The target is deoxyribose-phosphate aldolase from Cytophagales: MKNIARYIEQTVLKPQTTDADIENLVKEAKKYGFVGICVPPFWVKKAKRELGDSPVQLVTVVGFPLGYNMTETKVFETEQAIKNGADEIDVVWSTTAFKAGMNWPKIELAQMAKLCHDQERILKVIIETAYLNEAEIVKACQICADAGVDYVKTSTGFAPEGAQVKHIKLMRNTLPSSVGIKASGGIKTYEQAKKMIEAGADRIGTSSGALIVEASGEV

The starting binder was a nanobody (VHH): QVQLQESGGGLVQAGGSLRLSCTTSGFNLAYLALSWFRQAPGEEREFVGAINVLDGTTYYADSVKGRFTISRDNAKNTFYLQMNSLKTEDTAVYYCAAGADMSDKSRFYKYWGQGTQVTVSS

In silico complex, binder last:
């Protein structure tokens, strides 16, 4: 697959992440040409300084990983992340409100999309496919598209399951072409990443980006 | 430092042609999408077209399809907008932009040129 690094958001999100991990992540992203890095909110400001003028996109997470924070809290996290230099925000939607049959997930996401877009930032929404059946994935995608989000992302990496090729295909068939797909969770090999991209993923969330690029044969 | 510079704007009569250039520096290998946008006075910035630099795939707004062509010269770090069959409604400031993703939305483009004026007279 040509230029697979351009799909990769190299990710470090474990609770024990250190400043040295952030420094290595930035060096790695520049070396391999990853499209972005994804870091804990606490480390956004440092990652921004380490990136400098680099074109690498700085991504962070909000409401992560469970998504049941109050909307006002997710808004505040997002405002702080943007202030600290994030280019893209991966918010975990409210699975609990969705399962309760409420319209609240759409209301929350529309508010967050407006917040990001008013500041020329990208919003990705994690729906956590591990907790959804296929009919629910279709509904989640429709809600996200209606709310004006830029991407729908499969997984936090903290649930029992990650991205599945069948779910990526379902999401691509449901979402308008204007809404991207980020596949994440358990993607460790070139073949896994290639299959997700061929199924319709526009971004790959992984901690194994160096291995994936090296296995692609494109160095 | 990352820079984009437009040139080639000017005054042209309706039905005429004009070629805009955008010279890039400082990020050639880091961004895969190059695009043109335009903005008429009092209006929102409008997508014109984009090119994926890896495979040469192009995409155009419906309003310019068949009249405008985007091309690229990697050796010169330059991409072009060839505008044919110009209409008075094509009058605008034209901007080139670069980003990691090919999109018709301006928020996907991190770097922008200063713009060049195109004026189409009747």
């Amino acid at each position: 697959m040509k230029n697979i690094a351009r799909y990769i958001e190299q990710t470090v999100l474990k609770p024990q992440t250190t400043d040295a991990d952030i420094e290595n992540l930035v060096k790695e992203a520049k070396k391999y040409g990853f499209v972005g890095i994804c870091v804990p909110p606490f480390w956004v400001k440092k990652a921004k300084r380490e990136l400098g003028d680099s074109p690498v996109q700085l991504v962070t997470v909000v409401g992560f990983p469970l998504g049941y924070n109050m909307t006002e809290t997710k808004v505040f996290e997002t405002e702080q992340a943007i202030k600290n230099g994030a280019d893209e925000i991966d918010v975990v939607w409210s699975t609990t409100a969705f399962k309760a049959g409420m319209n609240w997930p759409k209301i929350e996401l529309a508010q967050m999309a407006k917040l990001c877009h008013d500041q020329e930032r990208i919003l990705k929404v994690i729906i956590e496919t591990a907790y959804l059946n296929e009919a629910e994935i279709v509904k989640a995608c429709q809600i996200c598209a209606d709310a004006g989000v830029d991407y729908v992302k499969t997984s936090t990496g903290f649930a029992p399951e990650g991205a599945q090729v069948k779910h990526i295909k379902l999401m691509r068939n449901t979402l308008p072409s204007s809404v991207g797909i980020k596949a994440s969770g358990g993607i460790k090999t070139y073949e896994q990443a290639k299959k997700m991209i061929e199924a319709g993923a526009d971004r790959i969330g992984t901690s194994s980006g160096a291995l994936i690029v090296e296995a692609s044969g494109e160095v | 430092q990352v820079q984009l510079q437009e040139s080639g704007g000017g005054l042209v009569q309706a039905g005429g042609s004009l070629r805009l250039s955008c010279t890039t520096s400082g990020f050639n290998l880091a961004y895969l999408a190059l695009s043109w946008f335009r903005q008429a006075p009092g209006e929102e910035r409008e997508f014109v077209g984009a090119i994926n630099v890896l495979d040469g795939t192009t995409y155009y707004a419906d309003s310019v399809k068949g009249r405008f062509t985007i091309s690229r010269d990697n050796a010169k770090n330059t991409f072009y907008l060839q505008m044919n069959s110009l209409k008075t409604e094509d009058t605008a400031v034209y901007y080139c932009a670069a980003g990691a993703d090919m999109s018709d939305k301006s928020r996907f483009y991190k770097y922008w040129g200063q713009g060049t004026q195109v004026t189409v007279s009747s």

The target site combined helix residues such as R6 and H117, strand residues such as I122, Y151 and R203, and loops carrying P55, S178 and the acidic D87, E120 and D150. Numbering is sequential along each chain, not an antibody scheme. All structures and binding outcomes here were computed, and none was measured.

The nanobody initially relied mainly on CDR3. Its D101, R107 and K110 formed salt bridges with target R203, D150 and D87, respectively, while its F108 lay against target I122, D150 and Y151. From CDR2, L54 touched target N3.

## Trial 1

Here is what L54->N/R107->L/F108->R did to the starting binder: it sharply lowered predicted affinity. The model could no longer place the nanobody reliably. The mutations removed the charge paired with target D150, the ring against target I122 and the leucine beside target N3, and any of these losses may have mattered.

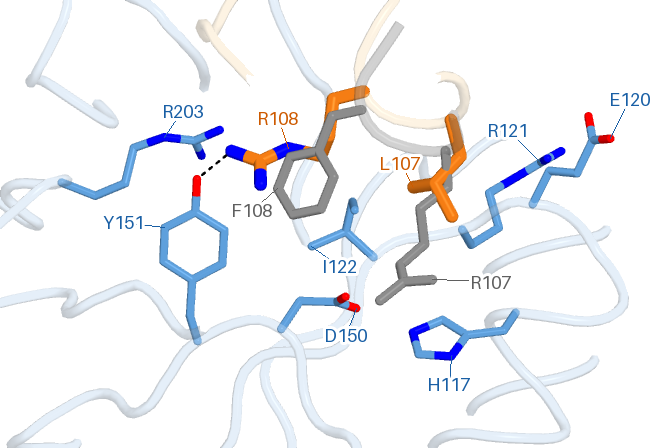
Binder R107->L/F108->R is shown near target H117, I122, D150 and Y151, with old side chains gray, new ones orange and target residues blue. Throughout, dashed lines are the polar contacts of just the one model drawn; some don't hold up in repeat predictions, and the text doesn't count them.

## Trial 2

The L32->G variant, set against the running best, was an about equivalent binder in the prediction. Neither residue at this CDR1 position held a steady target contact, which may explain the tolerance. Binder K110 gained a hydrogen bond to the backbone of target V56, but the starting design was kept.

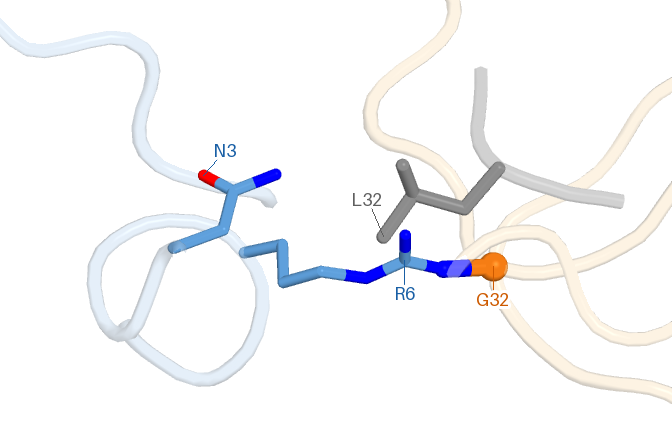
Binder L32->G is shown with target N3 and R6.

## Trial 3

Next to the running best, A30->M/L32->F/R107->M was predicted to bind far worse, and no dependable complex emerged. The CDR1 positions had made no steady contacts, whereas binder R107 had bonded to target H117 and D150. Methionine cannot replace that polar chemistry, although the bulkier CDR1 may also have hurt.

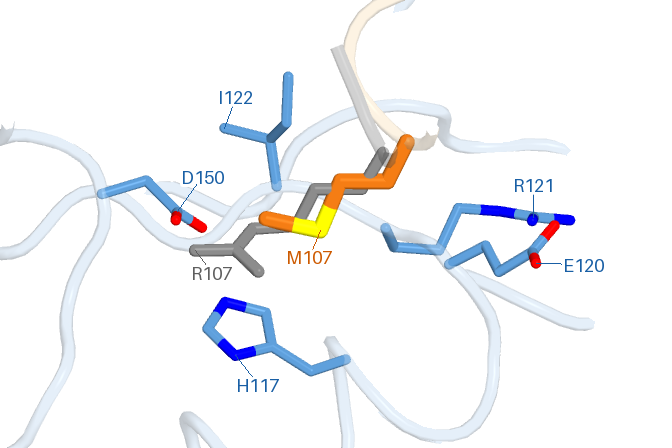
Binder R107->M is shown with target H117, E120, I122 and D150.

## Trial 4

The change was S103->R, and the computed verdict was stabilizing for binding. The CDR3 serine had made no lasting contact, while arginine brushed target Y151, S178, G180 and D202. Its reach, and perhaps its charge near D202, apparently outweighed the loss of packing between binder F108 and target Y151. This became the running best.

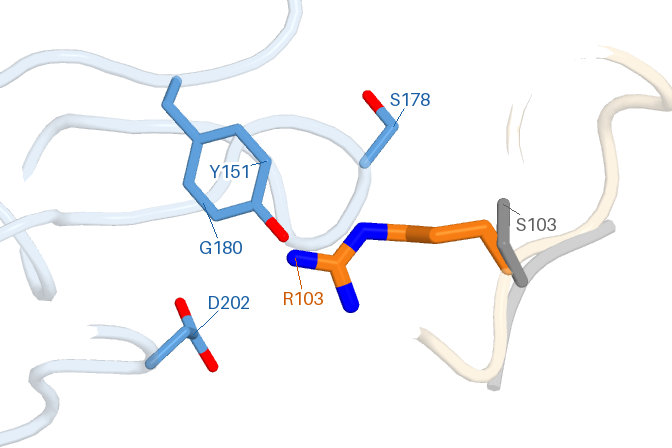
Binder S103->R is shown with target Y151, S178, G180 and D202.

## Trial 5

R107->Q lowered predicted affinity and was not kept. Glutamine still lay against target H117, E120 and I122 and hydrogen-bonded to H117 and D150, but the salt bridge was gone. That suggested a role for the charge itself, though other contacts shifted too: binder S106, for example, lost its hydrogen bond to target E120.

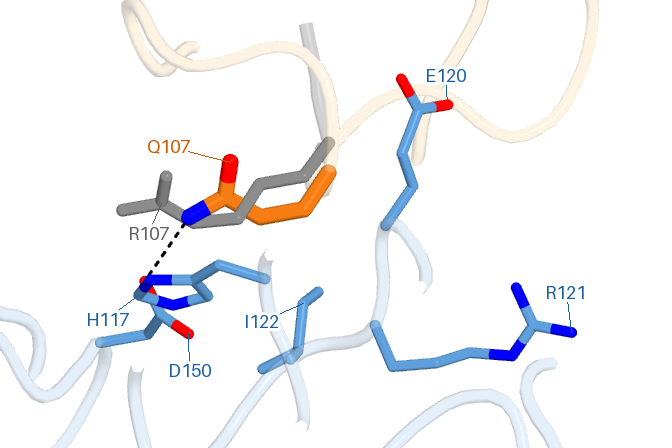
Binder R107->Q is shown with target H117, E120, I122 and D150.

## Trial 6

Set against the running best, Y31->I/R103->P/D104->P was a much weaker predicted binder, with no trustworthy placement. Binder Y31 had touched target R6, and binder R103 had reached toward target Y151. Consecutive prolines restrict the backbone and may have distorted CDR3, but their effect was not isolated.

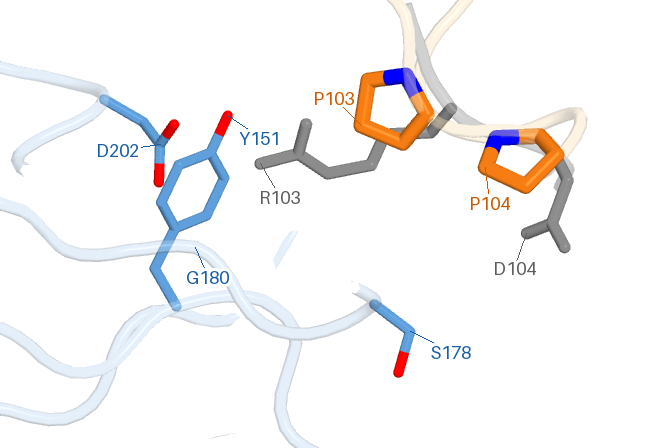
Binder R103->P/D104->P is shown with target Y151, S178, G180 and D202.

## Trial 7

Compared with the running best, L32->E/A100->G/R103->S bound far worse in the model, and its position was uncertain. Serine 103 had allowed a defined complex in the starting design, so the other mutations probably contributed. Glycine removed the methyl group resting on target Q57, and glutamate added charge where leucine had grazed target R6 and P55.

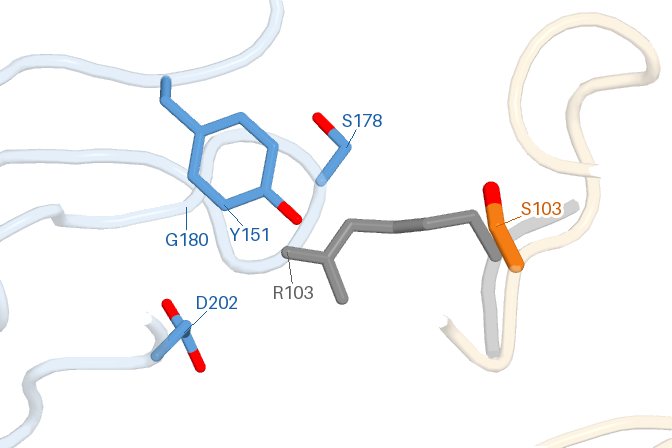
Binder R103->S is shown with target Y151, S178, G180 and D202.

## Trial 8

For D101->I, the predicted verdict was strongly destabilizing for binding. This CDR3 aspartate had hydrogen-bonded to target Y151 and paired with target R203. Isoleucine can do neither, and no reliable complex remained. Those polar contacts seemed to be worth more than relief from the like charge of nearby target E88.

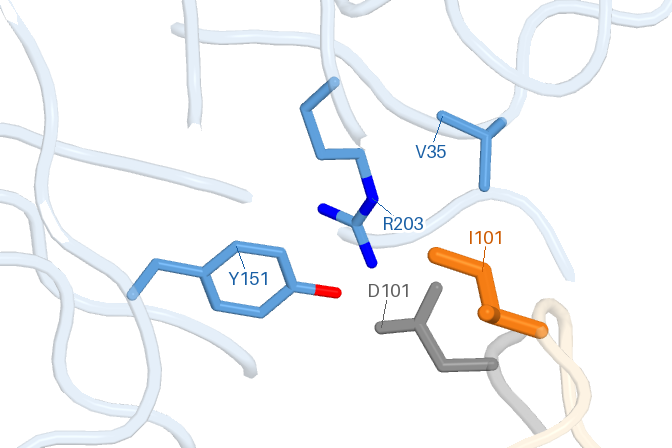
Binder D101->I is shown with target V35, Y151 and R203.

## Trial 9

Y31->I/R103->N/F108->Y reduced predicted affinity. Binder Y108 preserved the packing on target I122 and D150 and added a hydrogen bond to D150. However, binder I31 traded target R6 for P55, binder N103 only skimmed target S178, and binder A100 left target Q57. The added bond did not rescue the combination, which was dropped.

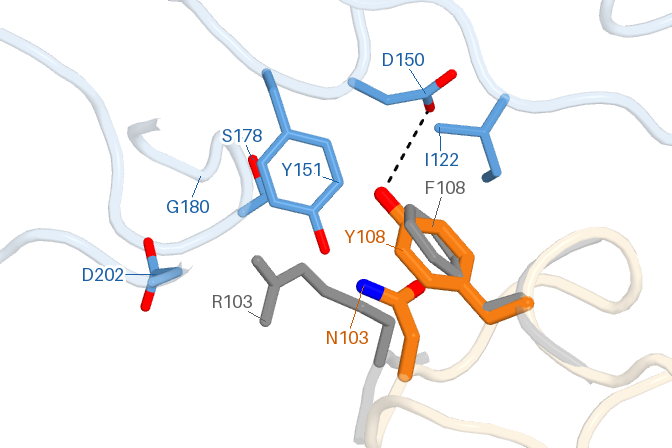
Binder F108->Y/R103->N is shown with target I122, D150, Y151 and S178.

## Trial 10

The K110->M variant was a far weaker predicted binder than the running best and could not be docked with confidence. Methionine is similar to lysine in shape but cannot form its salt bridge with target D87. That pairing appeared important, even with the positive target K48 close by.

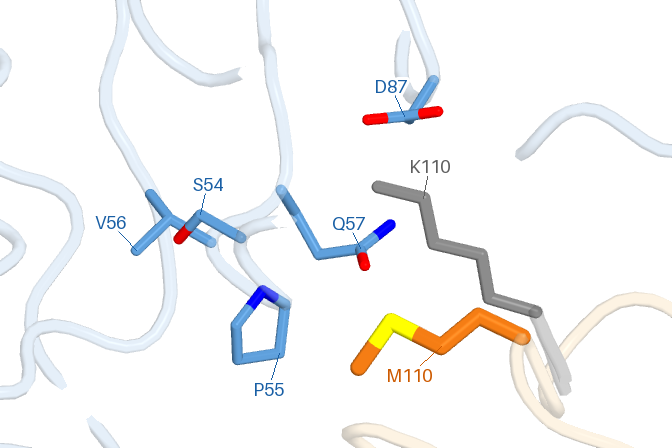
Binder K110->M is shown with target P55, V56, Q57 and D87.

## Trial 11

Next to the running best, N28->T/V53->R/S106->T was predicted to bind better, and it was carried forward. Positions 28 in CDR1 and 53 in CDR2 had no steady contacts before or after, while binder T106 retained serine's hydrogen bond to target E120. Binder L32 gained packing against target P55, but the contacts did not reveal which mutation helped.

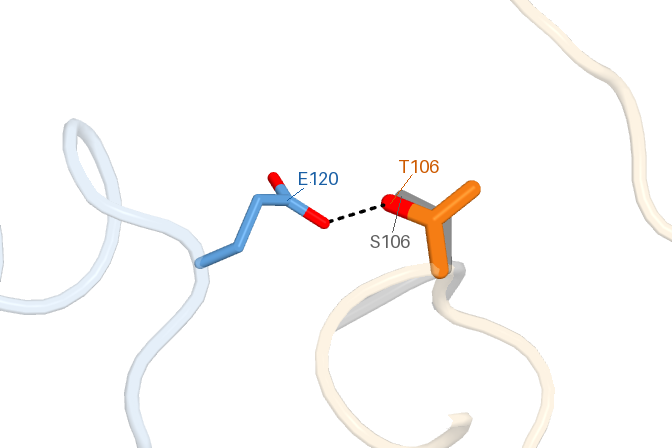
Binder S106->T is shown with target E120.

## Trial 12

The change was R107->L, and the computed verdict was heavily destabilizing for binding. Leucine fitted against target H117, E120, R121 and I122 but made none of arginine's polar bonds. Binder T106 and Y111 also lost hydrogen bonds, to target E120 and S54 respectively. Nonpolar packing alone seemed a poor match for this acidic patch.

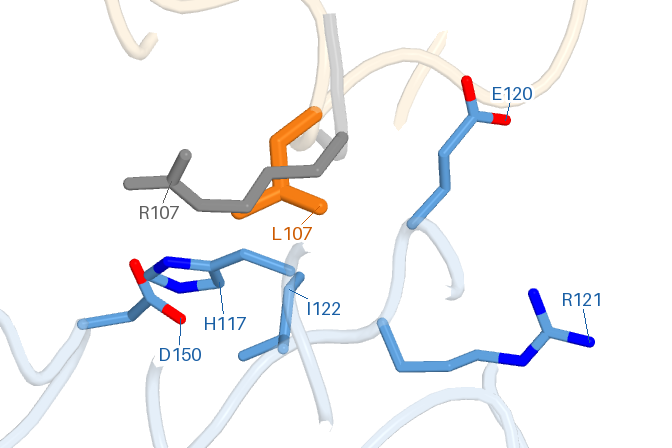
Binder R107->L is shown with target H117, E120, R121, I122 and D150.

## Trial 13

Y31->M/A33->G/D104->P raised predicted affinity and became the running best. Binder M31 kept the backbone hydrogen bond to target R6 and added packing on target P55, while G33 and P104 made no steady contacts.

Elsewhere, binder R103 settled against target Y151 and S178 and bonded to the backbone of D150, although binder D101 lost its salt bridge with target R203. The glycine or proline may have reshaped the loops, but no mutation could be credited alone.

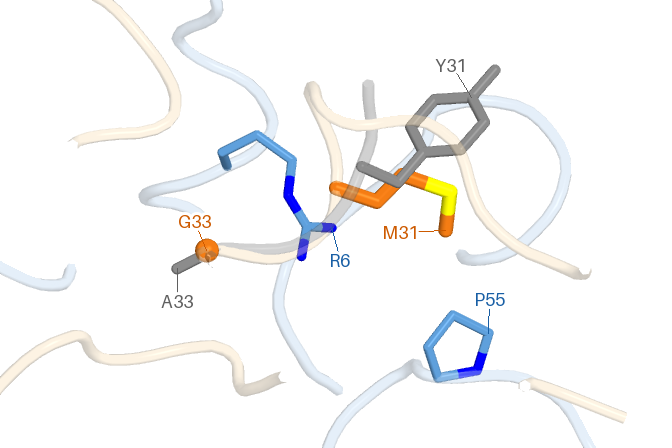
Binder Y31->M/A33->G is shown with target R6 and P55.

## Trial 14

Set against the running best, R53->Y/R103->Y/T106->V was a far weaker binder in the model, with no convincing complex. By now binder R53 lay against target R6 and bonded to its backbone, and binder R103 bonded to the backbones of target D150 and S178. Tyrosines may have failed to reproduce these contacts, and valine lacked the hydroxyl used to bond target E120.

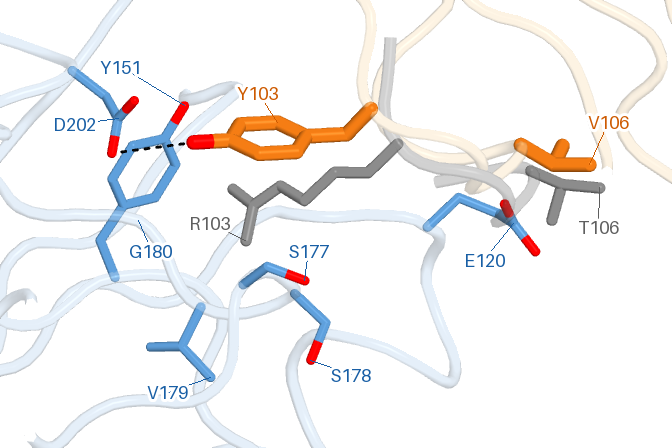
Binder R103->Y/T106->V is shown with target E120, Y151, S178 and D202.

## Trial 15

Beside the running best, R107->Y was expected to bind worse. Tyrosine hydrogen-bonded to target D150 but gave up the salt bridge, the bonds to target H117 and E120, and the packing on target I122. Like glutamine, it cost less than leucine had, suggesting that a neutral bond to D150 partly replaced the ion pair.

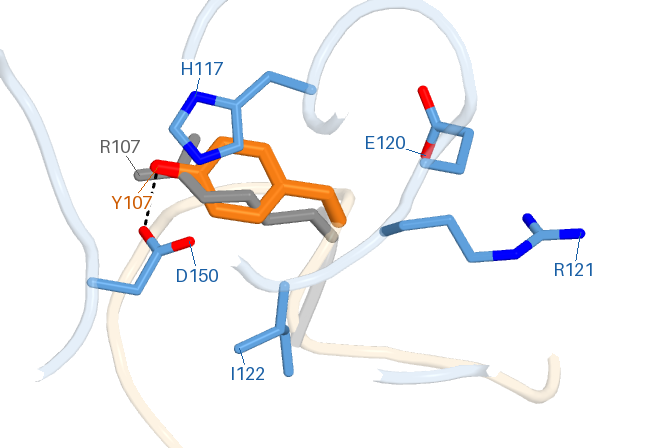
Binder R107->Y is shown with target H117, E120, I122 and D150.

## Trial 16

For L32->V/L54->F/R103->K, the predicted verdict was destabilizing for binding. Binder V32 touched target R6 instead of P55, and binder F54 only grazed target N3, where leucine had packed on N3 and Y7. Binder K103 still met target S178 but lost the backbone bonds and the packing on Y151. Arginine's broad guanidinium group may have mattered beyond its charge, though the effects were not separable.

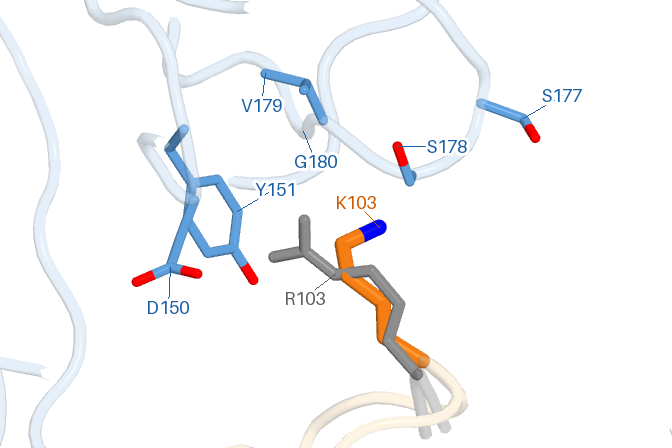
Binder R103->K is shown with target D150, Y151 and S178.

## Trial 17

A30->S/R103->S/F108->E greatly lowered predicted affinity and left the binding geometry unresolved. Binder A30 had only brushed target N3 and R6. Likelier causes were the loss of arginine's reach at 103 and the replacement of the ring at 108 with a negative charge beside target D150.

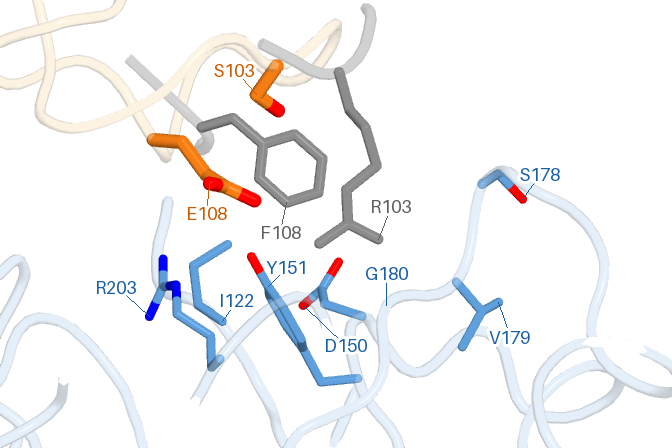
Binder R103->S/F108->E is shown with target I122, D150, Y151 and S178.

## What the target wants

The best design came from trial 13: QVQLQESGGGLVQAGGSLRLSCTTSGFTLAMLGLSWFRQAPGEEREFVGAINRLDGTTYYADSVKGRFTISRDNAKNTFYLQMNSLKTEDTAVYYCAAGADMRPKTRFYKYWGQGTQVTVSS

It carried N28->T/Y31->M/A33->G/V53->R/S103->R/D104->P/S106->T and was predicted to bind far better than the start, with a confidently modelled interface.

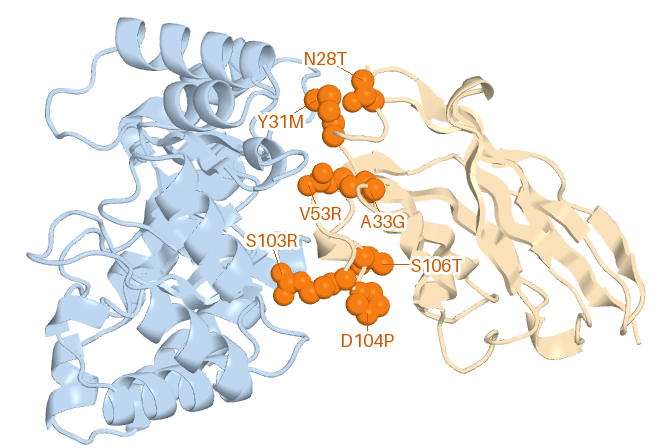
The final complex is shown with the target pale blue, the binder pale orange and side chains that differ from the start as orange spheres.

The predictions favored a CDR3 with well-placed charges. Single mutations supported binder R107 against target H117, E120 and D150, binder K110 against target D87, and binder D101 against target Y151, although D101's salt bridge with target R203 was absent from the best design. Arginine also beat serine at binder position 103, where it eventually packed on target Y151 and bonded to the backbones of D150 and S178.

Support for the surrounding positions was less direct, because they mostly changed in combination. The favored design had a phenyl ring at 108 against target I122 and a hydroxyl at 106 for target E120. Its nonpolar M31 and L32 covered target P55, its R53 reached the backbone of target R6, and its L54 met target N3 and Y7.

The predictions argued most clearly against replacing the charges at binder positions 101, 107 and 110 with nonpolar side chains. More tentatively, they disfavored an acid at 108, consecutive prolines at 103 and 104, and exchanging R103 even for lysine.